The starting design is a 124-residue nanobody that rests its CDR3 loop against a mostly helical surface of the target, a Clostridium transcriptional regulator with an XRE-family helix-turn-helix domain. All structures and binding outcomes here come from computer prediction, not from measurement.

Target sequence: MSKLRQLRNHQGKTRKFVAKGLGVTPDHLSNIERGSTPLNLIQIKKLAQIYNVSFSEMAEIALITFERRELDD

Starting nanobody sequence: QVQLVESGGGLVQAGGSLKVSCAASGRSVSDLSMAWFRQAPGKEREFVSGINIAGITKYADSVKGRFTISRDNTKNTVSLQMDSLKPEDTAVYYCAANLRNLLSLSFSILFDYWGQGTQVTVSS

Predicted complex (target, then binder):
């Protein structure tokens, strides 16, 4: 499970809820969480607000998720 | 591939000192970002201190000036010297590590490897 998905599950939030807050479809969020699609800076800022973490914490999780996207395959 | 074993926990009187150590195997501590977290009964796990690969150290506000993290490449350990101990410091202390040079040392979800914990008890 990617670090992004671990964070969402840890906070008990659904894909629908987070995707709505981010302005994307739930399927697009799934691609982001797998690391198939990188987050941009605005999306990192929005996710940091949704998850109540700092921008730097969110950015580091996002980077690790993208860099490790095929480790689970 | 990284195993972490904490040691050095015990019972100490308030105002006293204690050193806990985390021995790593499978990788050199110079190639790990490492941190100490602690958890008291009925409380959430909280960050105590960390040191990344680059040698940058971080401390929780509640322990600054009392606790010192250090890395010993010869013994392959990371240690936490705890001075001026208070009953509030009573907890299980966990060592954690990641193979990446972490910037966000206090964010526990970033750590892939965890030790079993060592109990520190500070009596009043």
């Amino acid at each position: 499970m990617s670090k992004l998905r671990q964070l969402r599950n840890h906070q008990g939030k659904t894909r629908k809820f987070v995707a709505k807050g981010l302005g994307v479809t739930p399927d697009h969020l799934s691609n982001i969480e797998r690391g198939s699609t990188p987050l941009n800076l605005i999306q990192i800022k929005k996710l940091a607000q949704i998850y109540n973490v700092s921008f730097s914490e969110m950015a580091e999780i996002a980077l690790i998720t993208f860099e490790r996207r095929e480790l689970d395959d | 591939q990284v195993q972490l074993v904490e040691s050095g926990g015990g019972l100490v009187q308030a105002g006293g000192s204690l050193k806990v150590s985390c021995a790593a195997s499978g990788r050199s501590v110079s190639d790990l970002s490492m941190a100490w977290f602690r958890q008291a009964p009925g409380k959430e796990r909280e960050f105590v201190s960390g040191i990344n690969i680059a040698g940058i150290t971080k401390y929780a506000d509640s322990v600054k000036g009392r606790f010192t993290i250090s890395r010993d490449n010869t013994k392959n350990t990371v240690s936490l010297q705890m001075d001026s101990l208070k009953p509030e410091d009573t907890a299980v202390y966990y060592c954690a590590a990641n193979l990446r040079n972490l910037l966000s040392l206090s964010f526990s979800i970033l750590f892939d490897y965890w030790g079993q914990g060592t109990q520190v008890t500070v009596s009043s």

Numbering runs sequentially along each chain, not by an antibody scheme; the binder residues discussed lie between 99 and 112, and all lower numbers belong to the target. The binder's Phe107, Ile109 and Leu110 gather around the target's Ile61, while Leu103 and Ser104 hydrogen-bond to Glu60. Binder Arg100 forms a salt bridge with Glu67, and Asp112 pairs with Lys3 and Arg68.

The first trial makes the replacement Phe107Ile, where the binder's ring lies against the target's Val53, Glu57 and Ile61. The result is a large predicted gain, and this becomes the best design so far. Ile107 itself packs only on Glu57, but binder Ile109 now reaches Lys3 and His10, and Leu110 trades Glu60 for Lys3. The smaller side chain may let the neighboring loop residues settle more snugly.

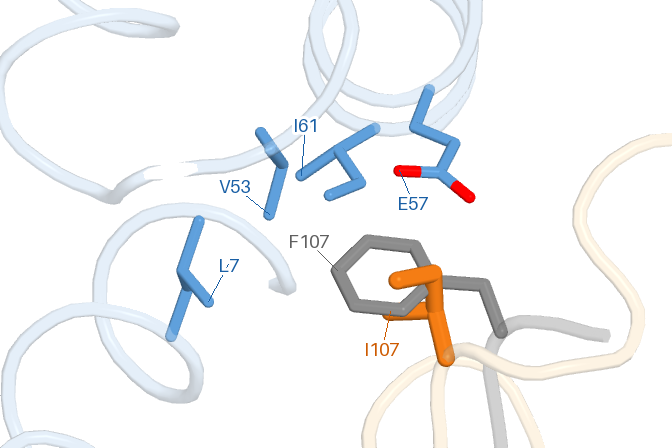
Phe107Ile beside target Leu7, Val53, Glu57 and Ile61, with the old side chain gray, the new one orange and the target's residues blue. Dashes in these pictures mark polar contacts in a single prediction; a bond that most other predictions lack is treated as absent in the text.

Trial 2, Ile109Val, shortens a binder residue that touches the target's Lys3, Gln6, Leu7 and His10 and hydrogen-bonds to Lys3 through its backbone. Predicted affinity is essentially unchanged, so the replacement is not kept. Valine preserves everything except the packing on Lys3, suggesting that isoleucine's extra carbon adds little.

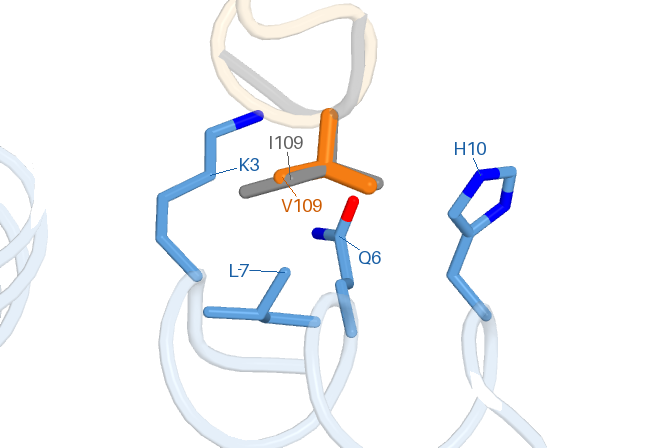
Ile109Val with target Lys3, Gln6, Leu7 and His10.

Trial 3 combines Ile109Val with Ser106Arg, at a serine that only grazes the target's Glu57. The pair scores above the best design so far, and both replacements are carried forward. Arg106 lies along Glu57 and forms a salt bridge with it, Val109 behaves as before, and binder Ile107 picks up Ile61. Since valine alone made no difference, the gain probably comes from placing a positive charge beside the glutamate.

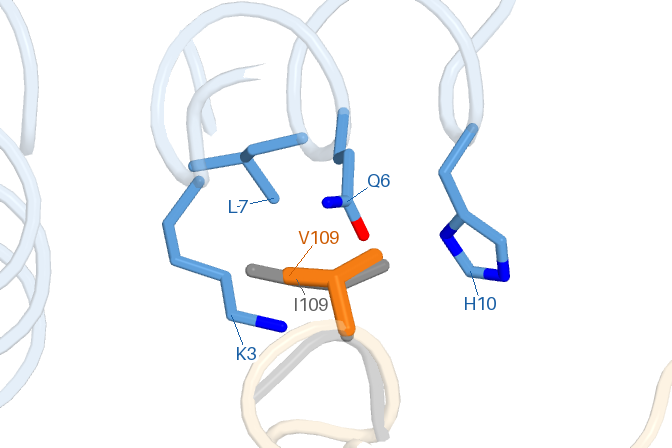
Ile109Val among target Lys3, Gln6, Leu7 and His10.

In trial 4, Leu103Arg and Leu110Gln come together. The binder's Leu103 rests on Glu60 and bonds to it through the backbone, while Leu110 contacts Lys3 and Ile61. Predicted affinity falls sharply, and the model finds no reliable way to place the nanobody. A polar amide may be a poor partner for Ile61, but this trial alone cannot separate the two replacements.

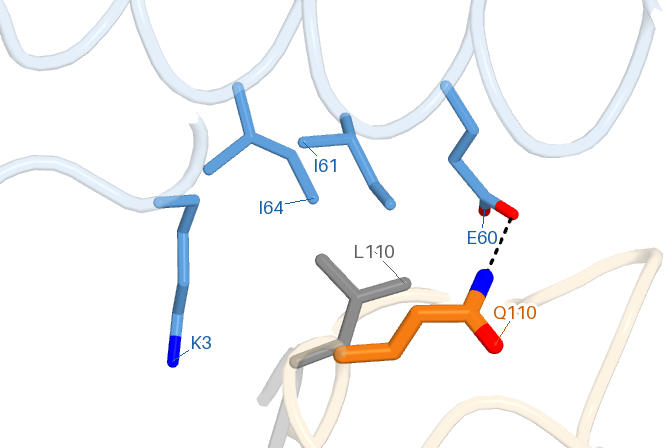
Leu110Gln near target Lys3, Glu60, Ile61 and Ile64.

Trial 5 is Leu102Val, at a binder leucine that merely brushes the target's Glu60 and Ile64. The calculation disfavors it. Valine no longer reaches Ile64, and binder Leu110 shifts from Lys3 to Glu60. Despite its light contact, the leucine may help position the loop.

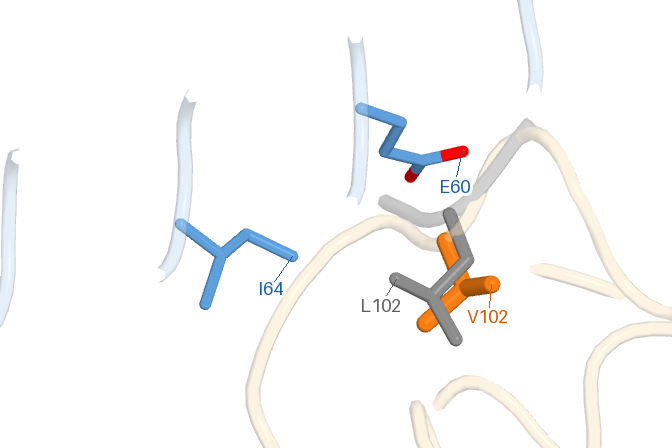
Leu102Val with target Glu60 and Ile64.

Leu102Ala, in trial 6, trims the same leucine, beside Glu60 and Ile64, to a methyl group. This brings a large predicted loss. Alanine also misses Ile64, and binder Ile107 loses its contact with Ile61. The penalty grows as the side chain shrinks, which fits a supporting role for leucine's bulk, though the direct contacts do not explain its size.

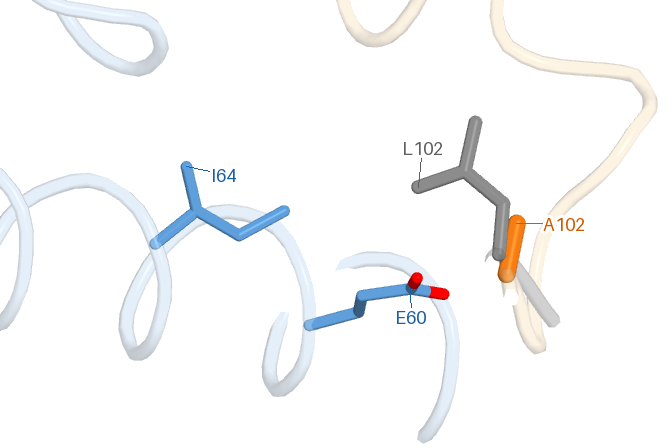
Leu102Ala with target Glu60 and Ile64.

Trial 7 makes Leu110Tyr, changing the binder leucine that sits against the target's Lys3 and Ile61. The variant scores far below the best design so far, and its position on the target becomes uncertain. A rigid ring tipped with a hydroxyl is probably too large or too polar for this spot.

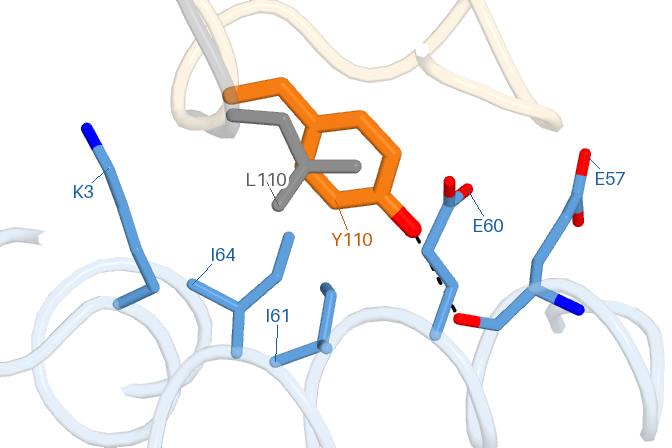
Leu110Tyr amid target Lys3, Glu57, Glu60, Ile61 and Ile64.

Trial 8 pairs Arg100Tyr with Asp112Gln. The binder's arginine lies on Ile64 and pairs with Glu67, and its aspartate pairs with Lys3 and Arg68. Predicted affinity decreases greatly. Tyr100 only skims Arg68, and Gln112 makes faint contact with Lys3 and Arg68. Losing the salt bridges is the likely cause, although the share of each replacement is unknown.

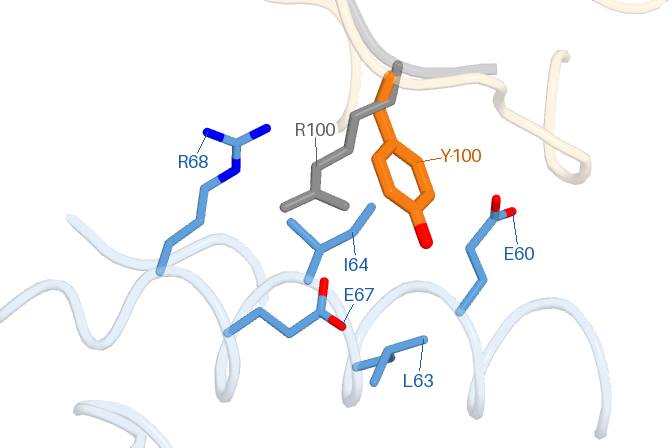
Arg100Tyr near target Glu60, Leu63, Ile64, Glu67 and Arg68.

For trial 9, Ile107Trp replaces the binder isoleucine nestled against the target's Glu57 and Ile61. The calculation strongly disfavors it and yields no dependable binding arrangement. Both phenylalanine and tryptophan fare much worse than isoleucine here, so the site seems to suit a compact aliphatic group better than a ring.

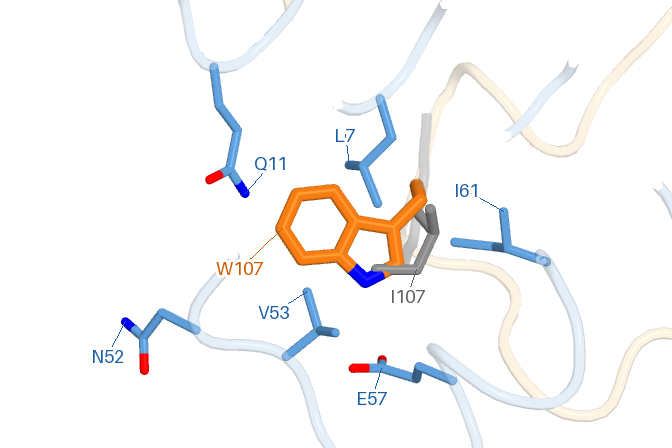
Ile107Trp with target Leu7, Gln11, Asn52, Val53, Glu57 and Ile61.

Trial 10 combines Leu102Ile, at the light contact with Glu60 and Ile64, and Arg106Gln, at the salt bridge with Glu57. The outcome is a predicted loss. Ile102 still brushes both target residues, Gln106 keeps only a hydrogen bond to Glu57, and binder Leu110 moves from Lys3 to Glu60. The missing charge may be responsible, but so may the altered shape at 102, since Leu102Val produced the same shift in Leu110.

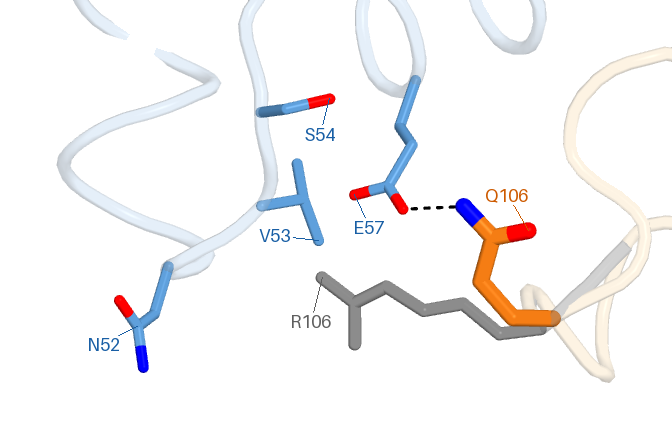
Arg106Gln beside target Asn52, Val53, Ser54 and Glu57.

Trial 11 introduces Ser108Ile, where the binder's serine scarcely reaches the target's His10. Predicted affinity rises, making this the best design so far. Ile108 packs against His10, and its larger nonpolar side chain probably covers histidine surface that serine left open.

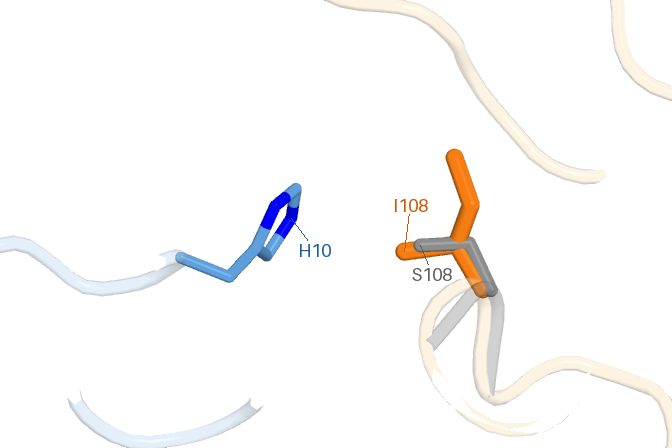
Ser108Ile with target His10.

In trial 12, Leu99Arg alters a binder residue with no consistent target contact. The variant scores about level with the best design so far and is not retained. Arginine makes no lasting contact either, so its charge apparently finds no partner on the target.

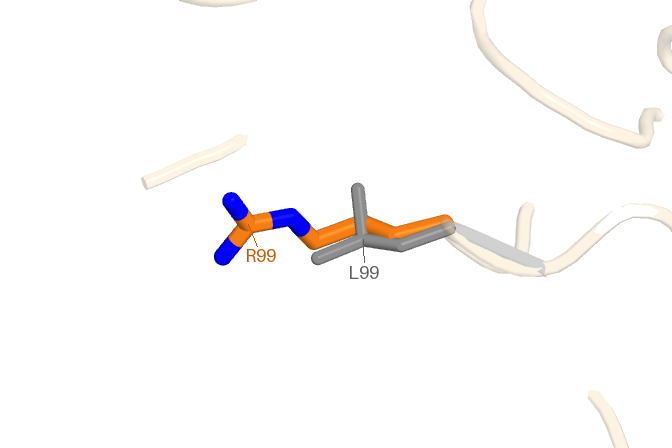
Leu99Arg, with no target residue near enough to be drawn.

Trial 13 makes Ser104Arg and Val109Leu. The binder's serine touches Glu57 and hydrogen-bonds to Glu60 through both backbone and side chain; the valine bonds to Lys3 through its backbone and contacts Gln6, Leu7 and His10. Predicted affinity drops steeply, and no convincing complex emerges. Arginine may be too bulky for the serine's close fit, or leucine may branch in the wrong place for a site that accepts valine and isoleucine. Neither is tested alone.

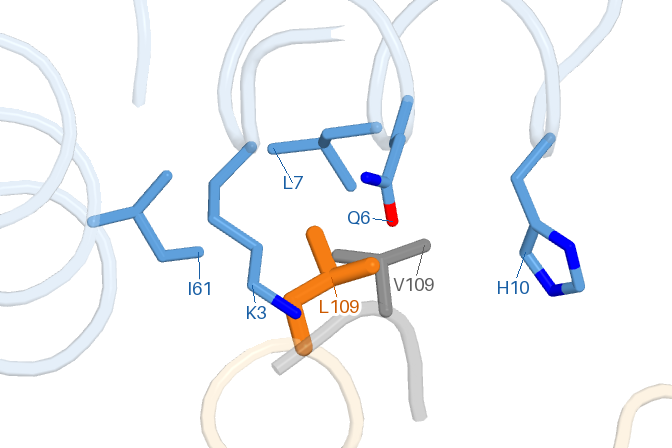
Val109Leu among target Lys3, Gln6, Leu7, His10 and Ile61.

Trial 14, Leu110Asp, puts a negative charge in place of the binder leucine touching Lys3 and Ile61. The predicted loss is large, with no trustworthy placement of the nanobody. Although the target's Lys3 is nearby, aspartate would also face nonpolar Ile61 and sit near Glu60, which probably outweighs any attraction.

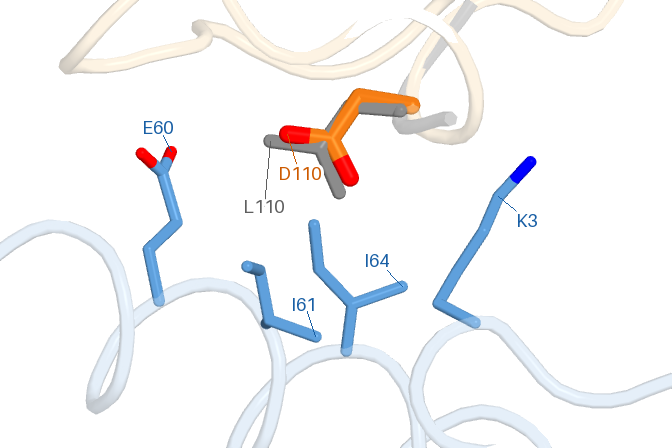
Leu110Asp laid onto the earlier design's pose, with target Lys3, Glu60, Ile61 and Ile64.

Trial 15 takes Leu103Arg by itself, at the binder leucine that rests on and bonds to the target's Glu60. Predicted affinity holds roughly steady, and the leucine stays. Arg103 gives up the packing and forms no salt bridge, but it keeps the backbone hydrogen bond, which seems to matter more than the side chain. This points to Leu110Gln as the likely source of the loss in trial 4, although that design lacked Ile108.

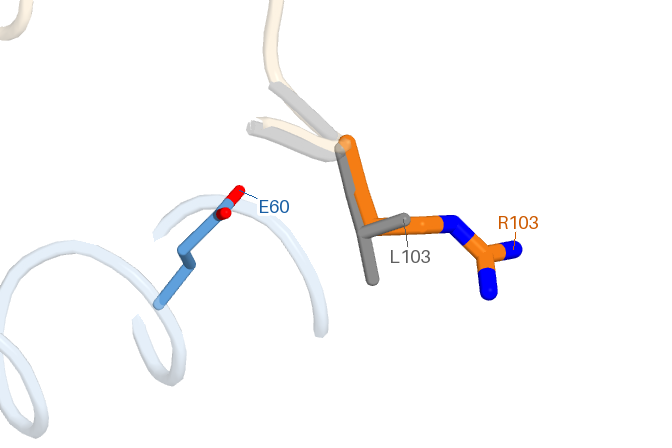
Leu103Arg with target Glu60.

Trial 16 is Arg106Trp, replacing the binder arginine that lies along the target's Glu57 and pairs with its charge. It is heavily disfavored by the calculation. Tryptophan still packs on Glu57 and hydrogen-bonds to it, but the salt bridge is gone, binder Ser104 loses its contact with Glu57, and Leu110 lets go of Lys3. A neutral ring appears to be no substitute for the charge and may also displace the loop.

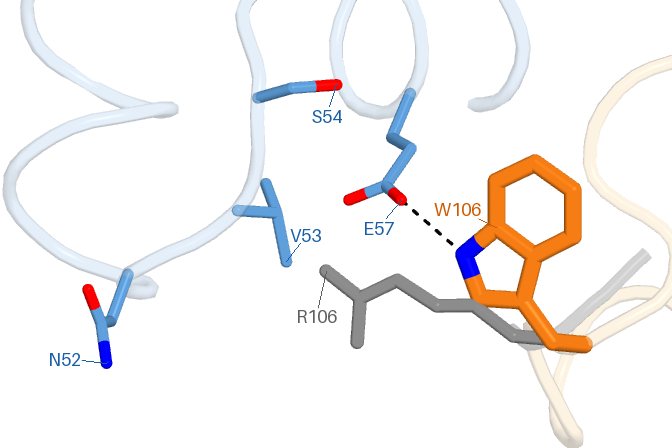
Arg106Trp beside target Asn52, Val53, Ser54 and Glu57.

The best design overall is the one from trial 11, carrying Ser106Arg, Phe107Ile, Ser108Ile and Ile109Val. Its interface is modelled with confidence, and it shows a large predicted gain over the start.

Final nanobody sequence: QVQLVESGGGLVQAGGSLKVSCAASGRSVSDLSMAWFRQAPGKEREFVSGINIAGITKYADSVKGRFTISRDNTKNTVSLQMDSLKPEDTAVYYCAANLRNLLSLRIIVLFDYWGQGTQVTVSS

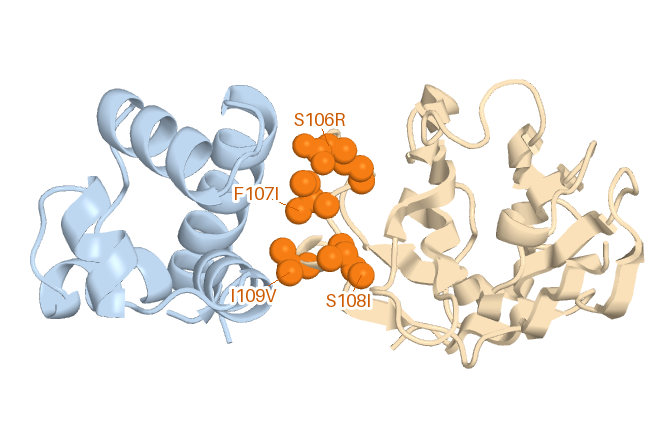
The whole final complex, with the target pale blue, the binder pale orange and the side chains that differ from the start as orange spheres.

Against this target, the predictions favor a CDR3 with a snug aliphatic center and matching charges around it. The center has isoleucine at binder position 107 and leucine at 110 against the target's Ile61, valine or isoleucine at 109 against Gln6 and Leu7, and isoleucine at 108 on His10. Leucine at 102 is preferred despite its slight contact. Around them, the predictions favor arginine at 106 for Glu57. They also support keeping Arg100 for Glu67, Asp112 for Lys3 and Arg68, and Ser104 for Glu60, though these were changed only in paired replacements. Positions 99 and 103 tolerate arginine without benefit, with 103 apparently contributing through its backbone. The changes to avoid, by these calculations, are aromatic rings at 106, 107 or 110, polar or acidic groups at 110, smaller side chains at 102, and removal of the salt bridges.